# Supplementary Note: Mutations in a 72-Residue Minibinder against a Gamma-Butyrobetaine Hydroxylase-like N-terminal Domain

The target was the bacterial gamma-butyrobetaine hydroxylase-like N-terminal domain-containing protein.

Target sequence: MYPKEIELLSDKVVQIIWDDGHESIYFADHLRIHCPCASCEKIRNEGEDSWAYKTFVAQAKEVTFKSWQLIGRYAIMFTFSDGHNLGMFQFDELRKLCQCDICRNDIVRIQGPLR

Starting binder sequence: GILEEIARAVEAVLRNGGDEKEAVSAAIRIFRKFRRELKENGFSDREIRRMLAAVITIIIKLIEEERRRRNG

Structure prediction before any mutation:
Amino acid sequence: MYPKEIELLSDKVVQIIWDDGHESIYFADHLRIHCPCASCEKIRNEGEDSWAYKTFVAQAKEVTFKSWQLIGRYAIMFTFSDGHNLGMFQFDELRKLCQCDICRNDIVRIQGPLR
Amino acid sequence: GILEEIARAVEAVLRNGGDEKEAVSAAIRIFRKFRRELKENGFSDREIRRMLAAVITIIIKLIEEERRRRNG
Repeated sequence: MYPKEIELLSDKVVQIIWDDGHESIYFADHLRIHCPCASCEKIRNEGEDSWAYKTFVAQAKEVTFKSWQLIGRYAIMFTFSDGHNLGMFQFDELRKLCQCDICRNDIVRIQGPLR
Repeated sequence: GILEEIARAVEAVLRNGGDEKEAVSAAIRIFRKFRRELKENGFSDREIRRMLAAVITIIIKLIEEERRRRNG
């Protein structure tokens, strides 16, 4: 799959329209928490009860997008307001992280009602 | 119309203690609901997206200002 259009709808929200017509949205804190770089993966692997993870999540809530850049034909790199730009989000991984109403409802249903 | 529905939905989110993600999600849902009508009135997909982006920016700013007012 390939992104047909990528647009920052605000400094906190990016929209990607995929070549299959699906319209994804992503919030900056969500992508920042799920950044695929080695440093972020290490923090996530410490577990949700760790001080490092709790601090990471709290700091991510203040993060916004500054820019995006296509990397070859397979990934997007986001630059975040905290200066972080080390992760390349592959298109298939981004599609799995989609927060549109349809995909968000599927995620909530799998995890149970947390609302 | 669409702006009235968005305003009502955002007010309901705020009244129920919701956050900006919930308010933005509500606006996107309402734009989907009205997409066919907007296209029939001559708006392109790009114009609809620009309208959505403007509305989202306003929603986020209003929520941030309201939080500062209440916490200040």

The complexes were predicted, and binding was judged from those models and their interface scores; nothing was measured.

## Round 1: A53W + T57S + I60L

A53W + T57S + I60L was predicted to weaken binding, so the reference stayed as the starting design. All three positions lie on binder helix 3. In the reference, A53 packed against the target's L9, T57 lay near L9 and S10, and I60 covered the target's K12. The variant had no reliable predicted placement, so its new contacts could not be read. Tryptophan is far bulkier than alanine, and crowding at L9 may have contributed.

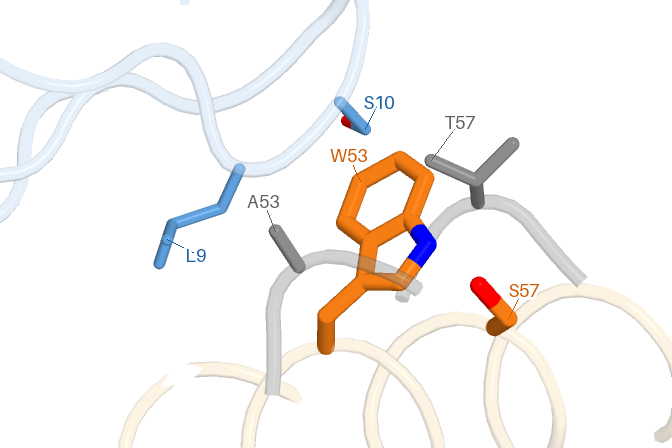
Close-up of A53W and T57S near the target's L9 and S10, with the old side chains in gray, the new ones in orange and the target's residues in blue. Only one of the repeated predictions is pictured each time, with dashes for its possible hydrogen bonds; the discussion ignores those that don't recur across predictions.

## Round 2: A53D + T57F + I60E

The A53D + T57F + I60E variant, set against the reference, was a weaker predicted binder of the target, and it was not carried forward. The same three helix 3 positions were involved, and again the model could not place the binder dependably. A53 had offered a small nonpolar surface to the target's L9. Aspartate would bring a charge to that greasy neighbor, a plausible part of the loss, though the three mutations were not separated.

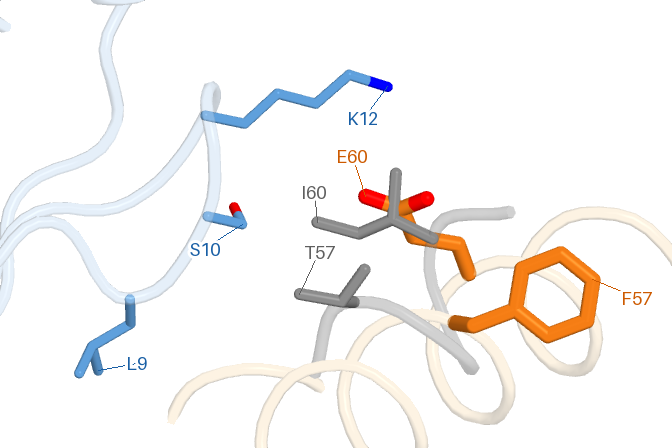
Close-up of T57F and I60E, with the target's L9, S10 and K12.

## Round 3: K21Y + L52F + I60M

Adding K21Y + L52F + I60M to the binder was expected to make binding no different, and the reference was kept. On helix 2, K21 had packed on the target's F27 and paired with D29; Y21 kept F27, hydrogen-bonded to D29 and added R104. On helix 3, F52 reached the target's Q15 and I25 as well as L9, and M60 touched F27 besides K12. The pose also shifted, and binder residues E20 and E64 both lost their salt bridges with K12. The added packing may have offset those lost charge pairs.

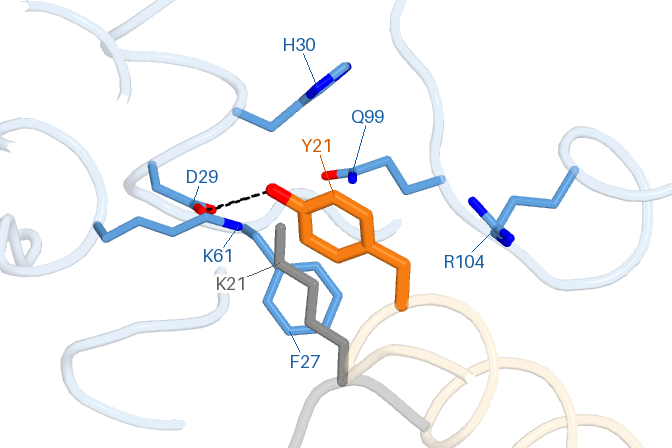
Close-up of K21Y, with the target's F27, D29 and R104 among the residues shown.

## Round 4: K21R + R32F + R35Q

What K21R + R32F + R35Q did to predicted binding was weaken it, leaving the reference unchanged. In the reference, these helix 2 residues formed three salt bridges: K21 with the target's D29, R32 with D101 and R35 with E23. The variant gave no trustworthy pose to compare. K21R preserved the positive charge, but R32F and R35Q removed theirs opposite acidic residues, which may explain the decline.

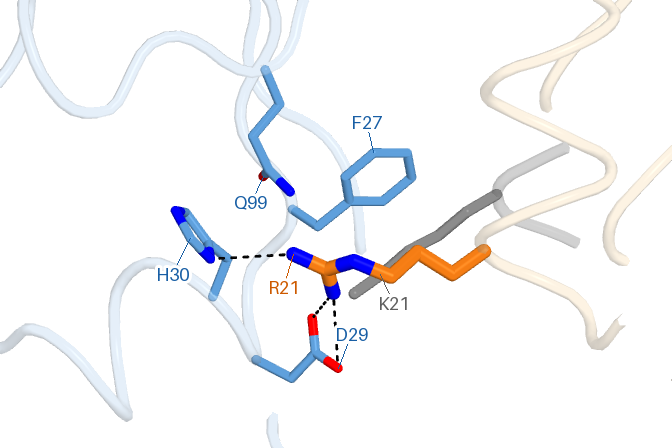
Close-up of K21R, with the target's F27 and D29 among the residues shown.

## Round 5: R32Q + R35Q + E64I

According to the structural model, R32Q + R35Q + E64I decreased binding to the target by a large margin, and the reference stood. R32 and R35 on helix 2 had paired with the target's D101 and E23, while E64 on helix 3 had paired with K12. No confident placement was available for the variant. Each mutation replaced a charged residue with an uncharged one, so the loss of three complementary charge pairs is a reasonable inference.

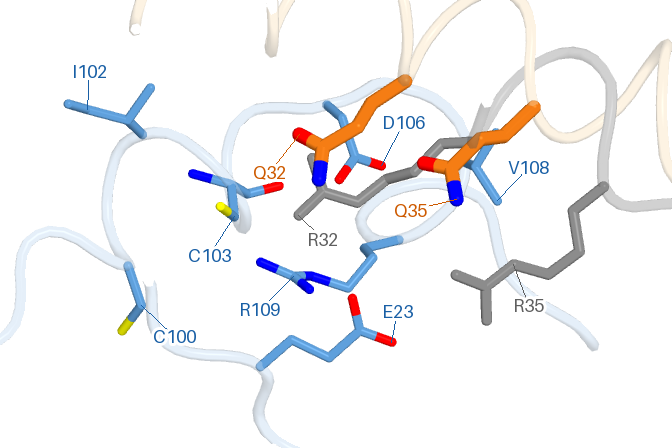
Close-up of R32Q and R35Q, with the target's E23, C100 and I102 among the residues shown.

## Round 6: E20Y + I56V

E20Y + I56V was predicted to improve binding, and both mutations were carried into the new reference. On helix 2, E20 had packed on and paired with the target's K12; Y20 gave up that salt bridge but packed on both K12 and F27. On helix 3, V56 still packed on the target's L9. Elsewhere, V24 gained packing on V13, R32 moved its salt bridge from D101 to E23, and R49 no longer packed on Q15. Aromatic contact with F27 may have helped, but the two mutations were not tested apart.

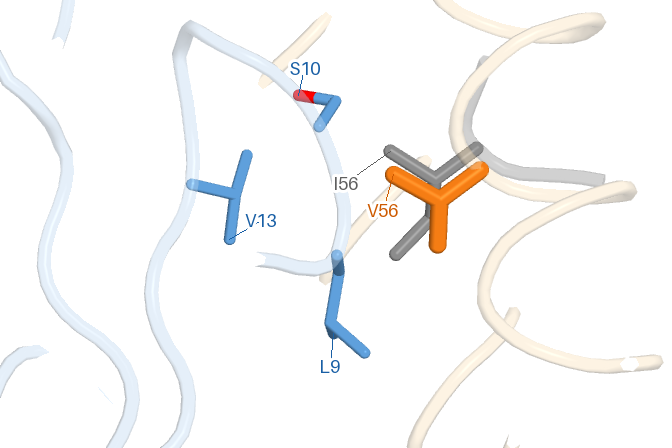
Close-up of I56V, with the target's L9, S10 and V13.

## Round 7: Y20I + I28M + R49N

The Y20I + I28M + R49N variant, set against the reference, was a weaker predicted binder of the target, so the round 6 design remained the reference. I20 had only slight contact with the target's F27 and none with K12. M28, also on helix 2, kept I25 but exchanged L9 for C100 and D101. On helix 3, N49 lay near I17 and E23 instead of E5. R32 gained a salt bridge with D101 while R29 lost its own. The smaller, nonaromatic side chain at position 20 may have left the target's F27 poorly covered.

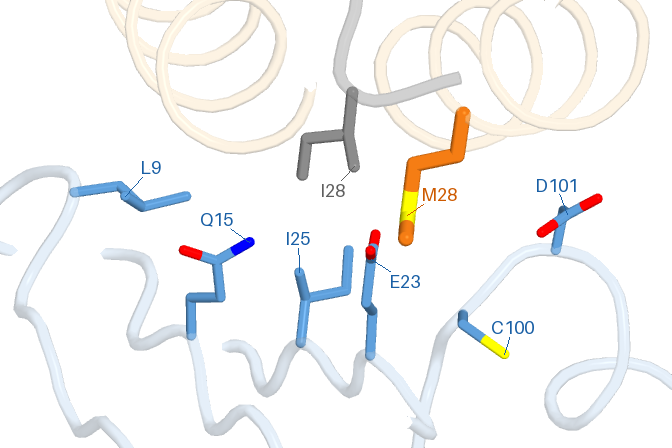
Close-up of I28M, with the target's L9, I25, C100 and D101 among the residues shown.

## Round 8: Y20W + K21I + R32Q

Adding Y20W + K21I + R32Q to the binder was expected to make binding much weaker, and the reference was retained. All three sites are on helix 2. Y20 had packed on the target's K12 and F27, K21 on F27 while pairing with D29, and R32 had paired with E23. The new interface could not be modelled with confidence. K21I and R32Q each removed a positive charge facing an acidic target residue, a likely contribution, although the effect of Y20W remained unresolved.

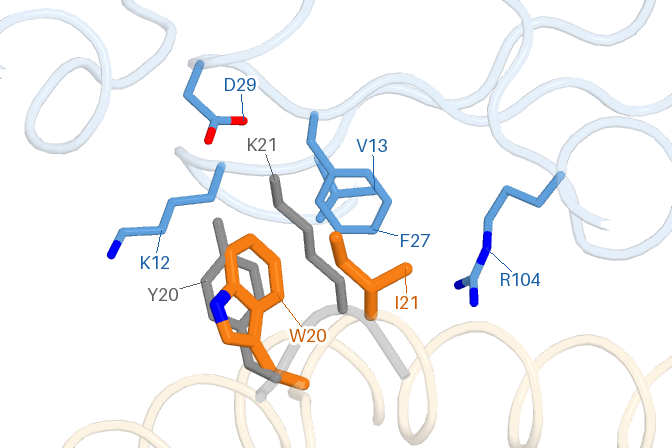
Close-up of Y20W and K21I, with the target's K12, F27 and D29 among the residues shown.

## Round 9: I28F + A53Q + E64L

What I28F + A53Q + E64L did to predicted binding was weaken it, and the reference did not change. F28 on helix 2 packed on the target's E23, I25 and C100, losing L9. On helix 3, Q53 still packed on L9 and its side chain hydrogen-bonded to the backbone of L8, while L64 packed on K12 without the salt bridge E64 had made. R32 shifted its salt bridge from E23 to D101, and R29 lost its pairing with D101. The lost charge pairs may have outweighed the new contacts.

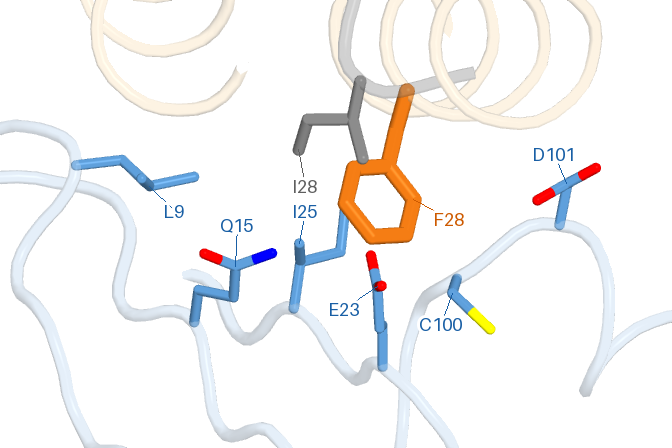
Close-up of I28F, with the target's L9, E23, I25 and C100 among the residues shown.

## Round 10: R29M + R32A + A53H

According to the structural model, R29M + R32A + A53H decreased binding to the target, and the reference was kept. On helix 2, M29 packed on the target's D101 and I102 but could not replace R29's salt bridge with D101, and A32 hardly met E23, the former partner of R32. On helix 3, H53 packed on L9 and its side chain hydrogen-bonded to the L9 backbone. The loss of two arginine charges opposite acids is the simplest explanation.

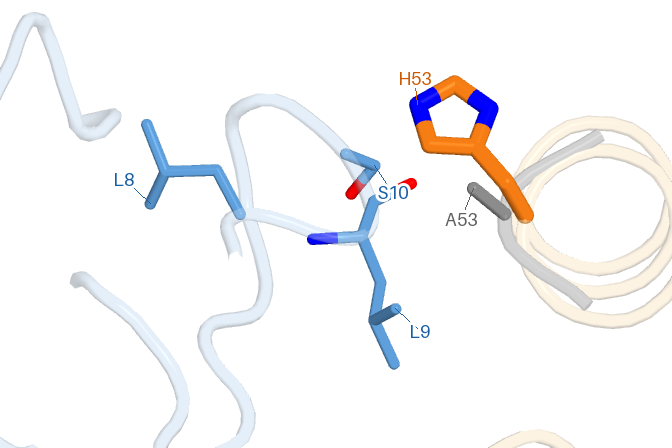
Close-up of A53H, with the target's L8, L9 and S10.

## Round 11: G17P + A23K

G17P + A23K was predicted to weaken binding, so neither mutation was retained. G17 sits in a binder loop and A23 on helix 2. Neither had a steady target contact before or after the change, so the contacts do not explain the result.

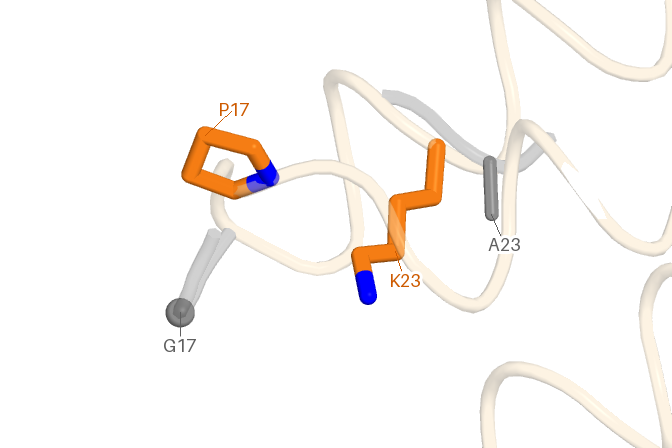
Close-up of G17P and A23K, with the old binder laid onto the new pose and no target residue near enough to be drawn.

## Round 12: S25L + R32K + K39R

The S25L + R32K + K39R variant, set against the reference, was a stronger predicted binder of the target and became the new reference, with all three mutations carried forward. On helix 2, S25 had hydrogen-bonded to the target's R104; L25 instead packed on I25, F27, C100 and R104. K32 kept the salt bridge with E23 and packed on it. K39 had made no steady target contact, nor did R39. The larger nonpolar surface of leucine probably suited this partly greasy patch, though the mutations were not isolated.

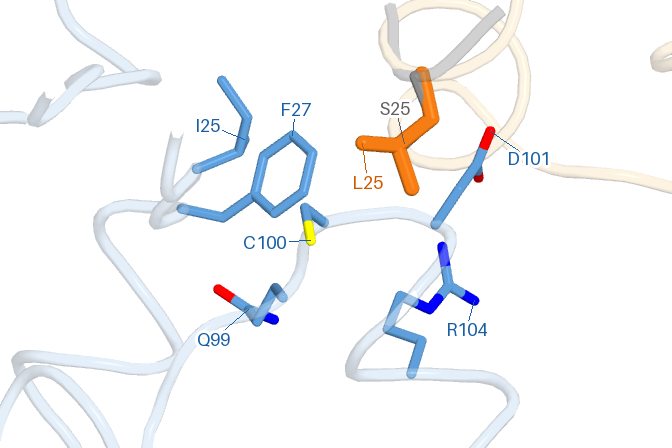
Close-up of S25L, with the target's I25, F27, C100 and R104 among the residues shown.

## Round 13: A53E + E64N

Adding A53E + E64N to the binder was expected to make binding weaker, and the round 12 design remained the reference. On helix 3, E53 still packed on the target's L9 but brought its negative charge close to E7. N64 hardly touched K12, with which E64 had formed a salt bridge. Repulsion at one site and a lost attraction at the other would both fit the result.

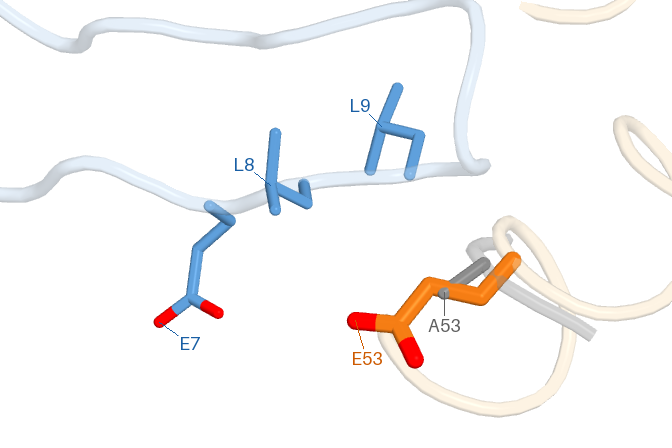
Close-up of A53E, with the target's E7, L8 and L9.

## Round 14: L25S + F43L + V56I

What L25S + F43L + V56I did to predicted binding was weaken it, so the reference was unchanged. S25 regained its hydrogen bond to the target's R104 but lost the packing L25 had made on I25, F27, C100 and R104. On helix 3, I56 kept L9 and lost V13, and T57 lost its side-chain hydrogen bond to the L9 backbone. F43, in a loop, had no steady target contact, nor did L43. The loss of nonpolar packing at position 25 is a plausible cause.

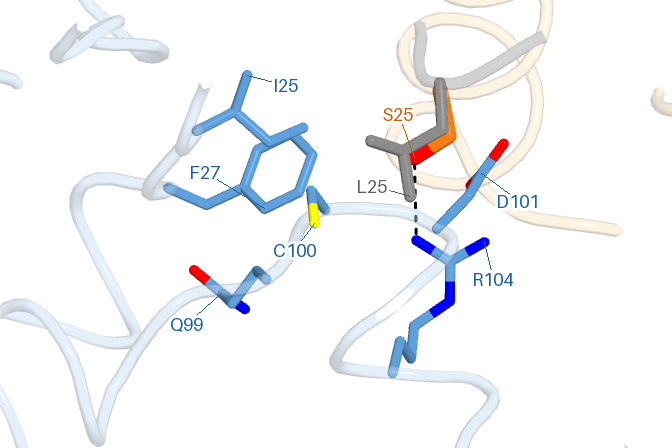
Close-up of L25S, with the target's I25, F27, C100 and R104 among the residues shown.

## Round 15: K32R + R49M

According to the structural model, K32R + R49M left binding to the target essentially unaffected, and the reference was retained. R32 kept the packing and salt bridge with the target's E23 and added hydrogen bonds to Q15 and the E23 backbone. On helix 3, M49 packed on E7 but gave up R49's salt bridges with E5 and E7. Either those bridges contributed little, or the added contacts of R32 compensated for them.

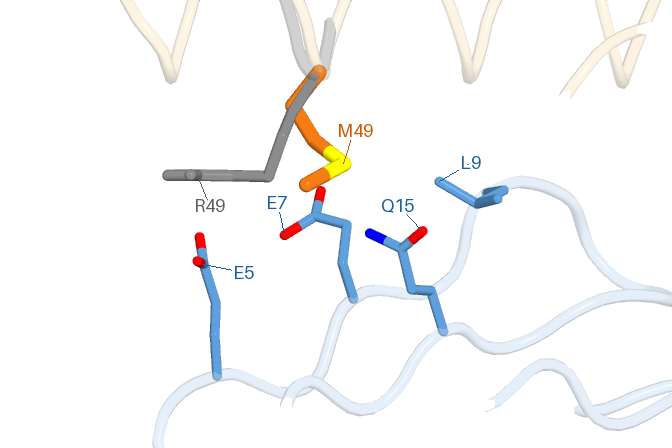
Close-up of R49M, with the target's E5, E7, L9 and Q15.

## Round 16: Y20D + L25V + A53G

Y20D + L25V + A53G was predicted to weaken binding, and the reference stood. D20 made no steady target contact, whereas Y20 had packed on K12 and F27. V25 packed on the target's F27, D101 and R104 but lost I25 and C100, and G53 barely met L9. R29 also lost its salt bridge with D101, and T57 its hydrogen bond to the L9 backbone. All three replacements were smaller, which probably left less packing surface.

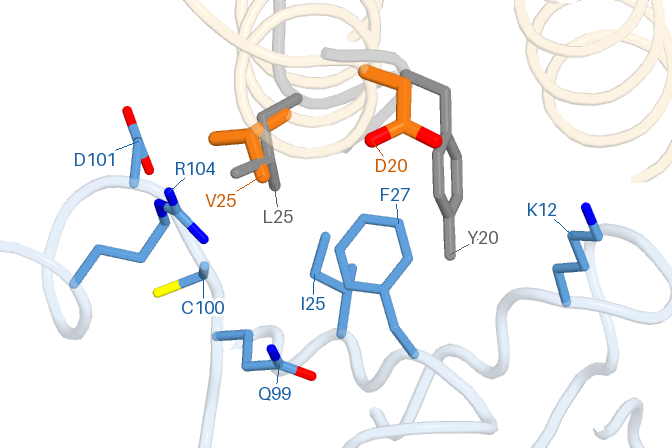
Close-up of Y20D and L25V, with the target's K12, F27, C100 and R104 among the residues shown.

## Round 17: E22D + R49M + I60V

The E22D + R49M + I60V variant, set against the reference, was a stronger predicted binder of the target, and its three mutations were adopted. On helix 2, D22 formed a salt bridge with the target's R104, which E22 had hardly touched. On helix 3, M49 kept packing on E7 without the salt bridges to E5 and E7, and V60 still packed on K12. R67 gained a salt bridge with E62. The two new charge pairs may account for the gain, but no single mutation was isolated.

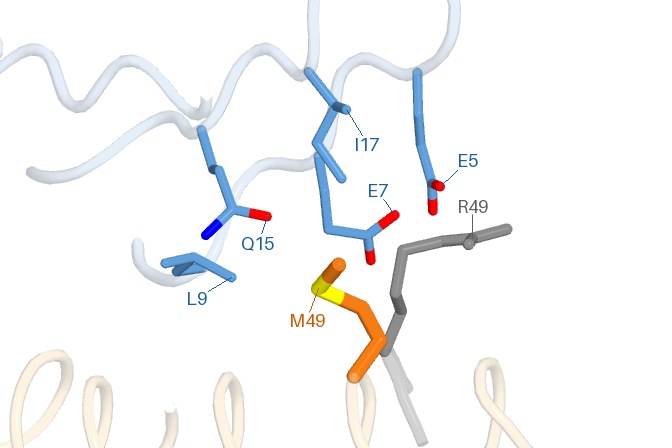
Close-up of R49M, with the target's E5, E7, L9 and Q15 among the residues shown.

## Final design

The best design overall was the round 17 variant, which combined E20Y, E22D, S25L, R32K, K39R, R49M, I56V and I60V. It was predicted to bind far better than the starting design.

Final binder sequence: GILEEIARAVEAVLRNGGDYKDAVLAAIRIFKKFRRELRENGFSDREIMRMLAAVVTIIVKLIEEERRRRNG

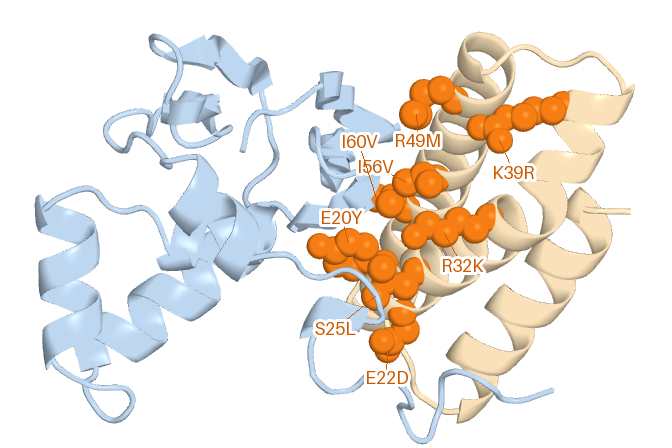
The whole final complex, with the target in pale blue, the binder in pale orange and the side chains that differ from the start as orange spheres.

## What this target wants from a binder

The predictions favored a helix 2 that combined nonpolar packing with well-placed charge. Position 20 favored tyrosine over the target's K12 and F27; isoleucine, tryptophan and aspartate all appeared in weaker variants. Position 25 favored leucine against I25, F27, C100 and R104, with serine and valine in weaker ones. Isoleucine at position 28 was kept over methionine and phenylalanine.

Positive charge was favored at positions 32 and 35, near the target's E23, and at position 29, near D101. At position 32, lysine and arginine both served. At position 21, lysine suited F27 and D29, and tyrosine was tolerated in one combination. Aspartate at position 22 could pair with R104.

On helix 3, position 53 favored alanine beside L9: larger, charged and glycine replacements all came in weaker variants. Valine at positions 56 and 60 suited L9 and K12, and glutamate at position 64 suited K12. Position 49 did not need its arginine, since methionine was accepted twice.

The changes to avoid were removing charges that face opposite ones, placing a negative charge near E7, and trimming the packing around F27. Most of these lessons come from combined mutations, so the share of each residue remains uncertain.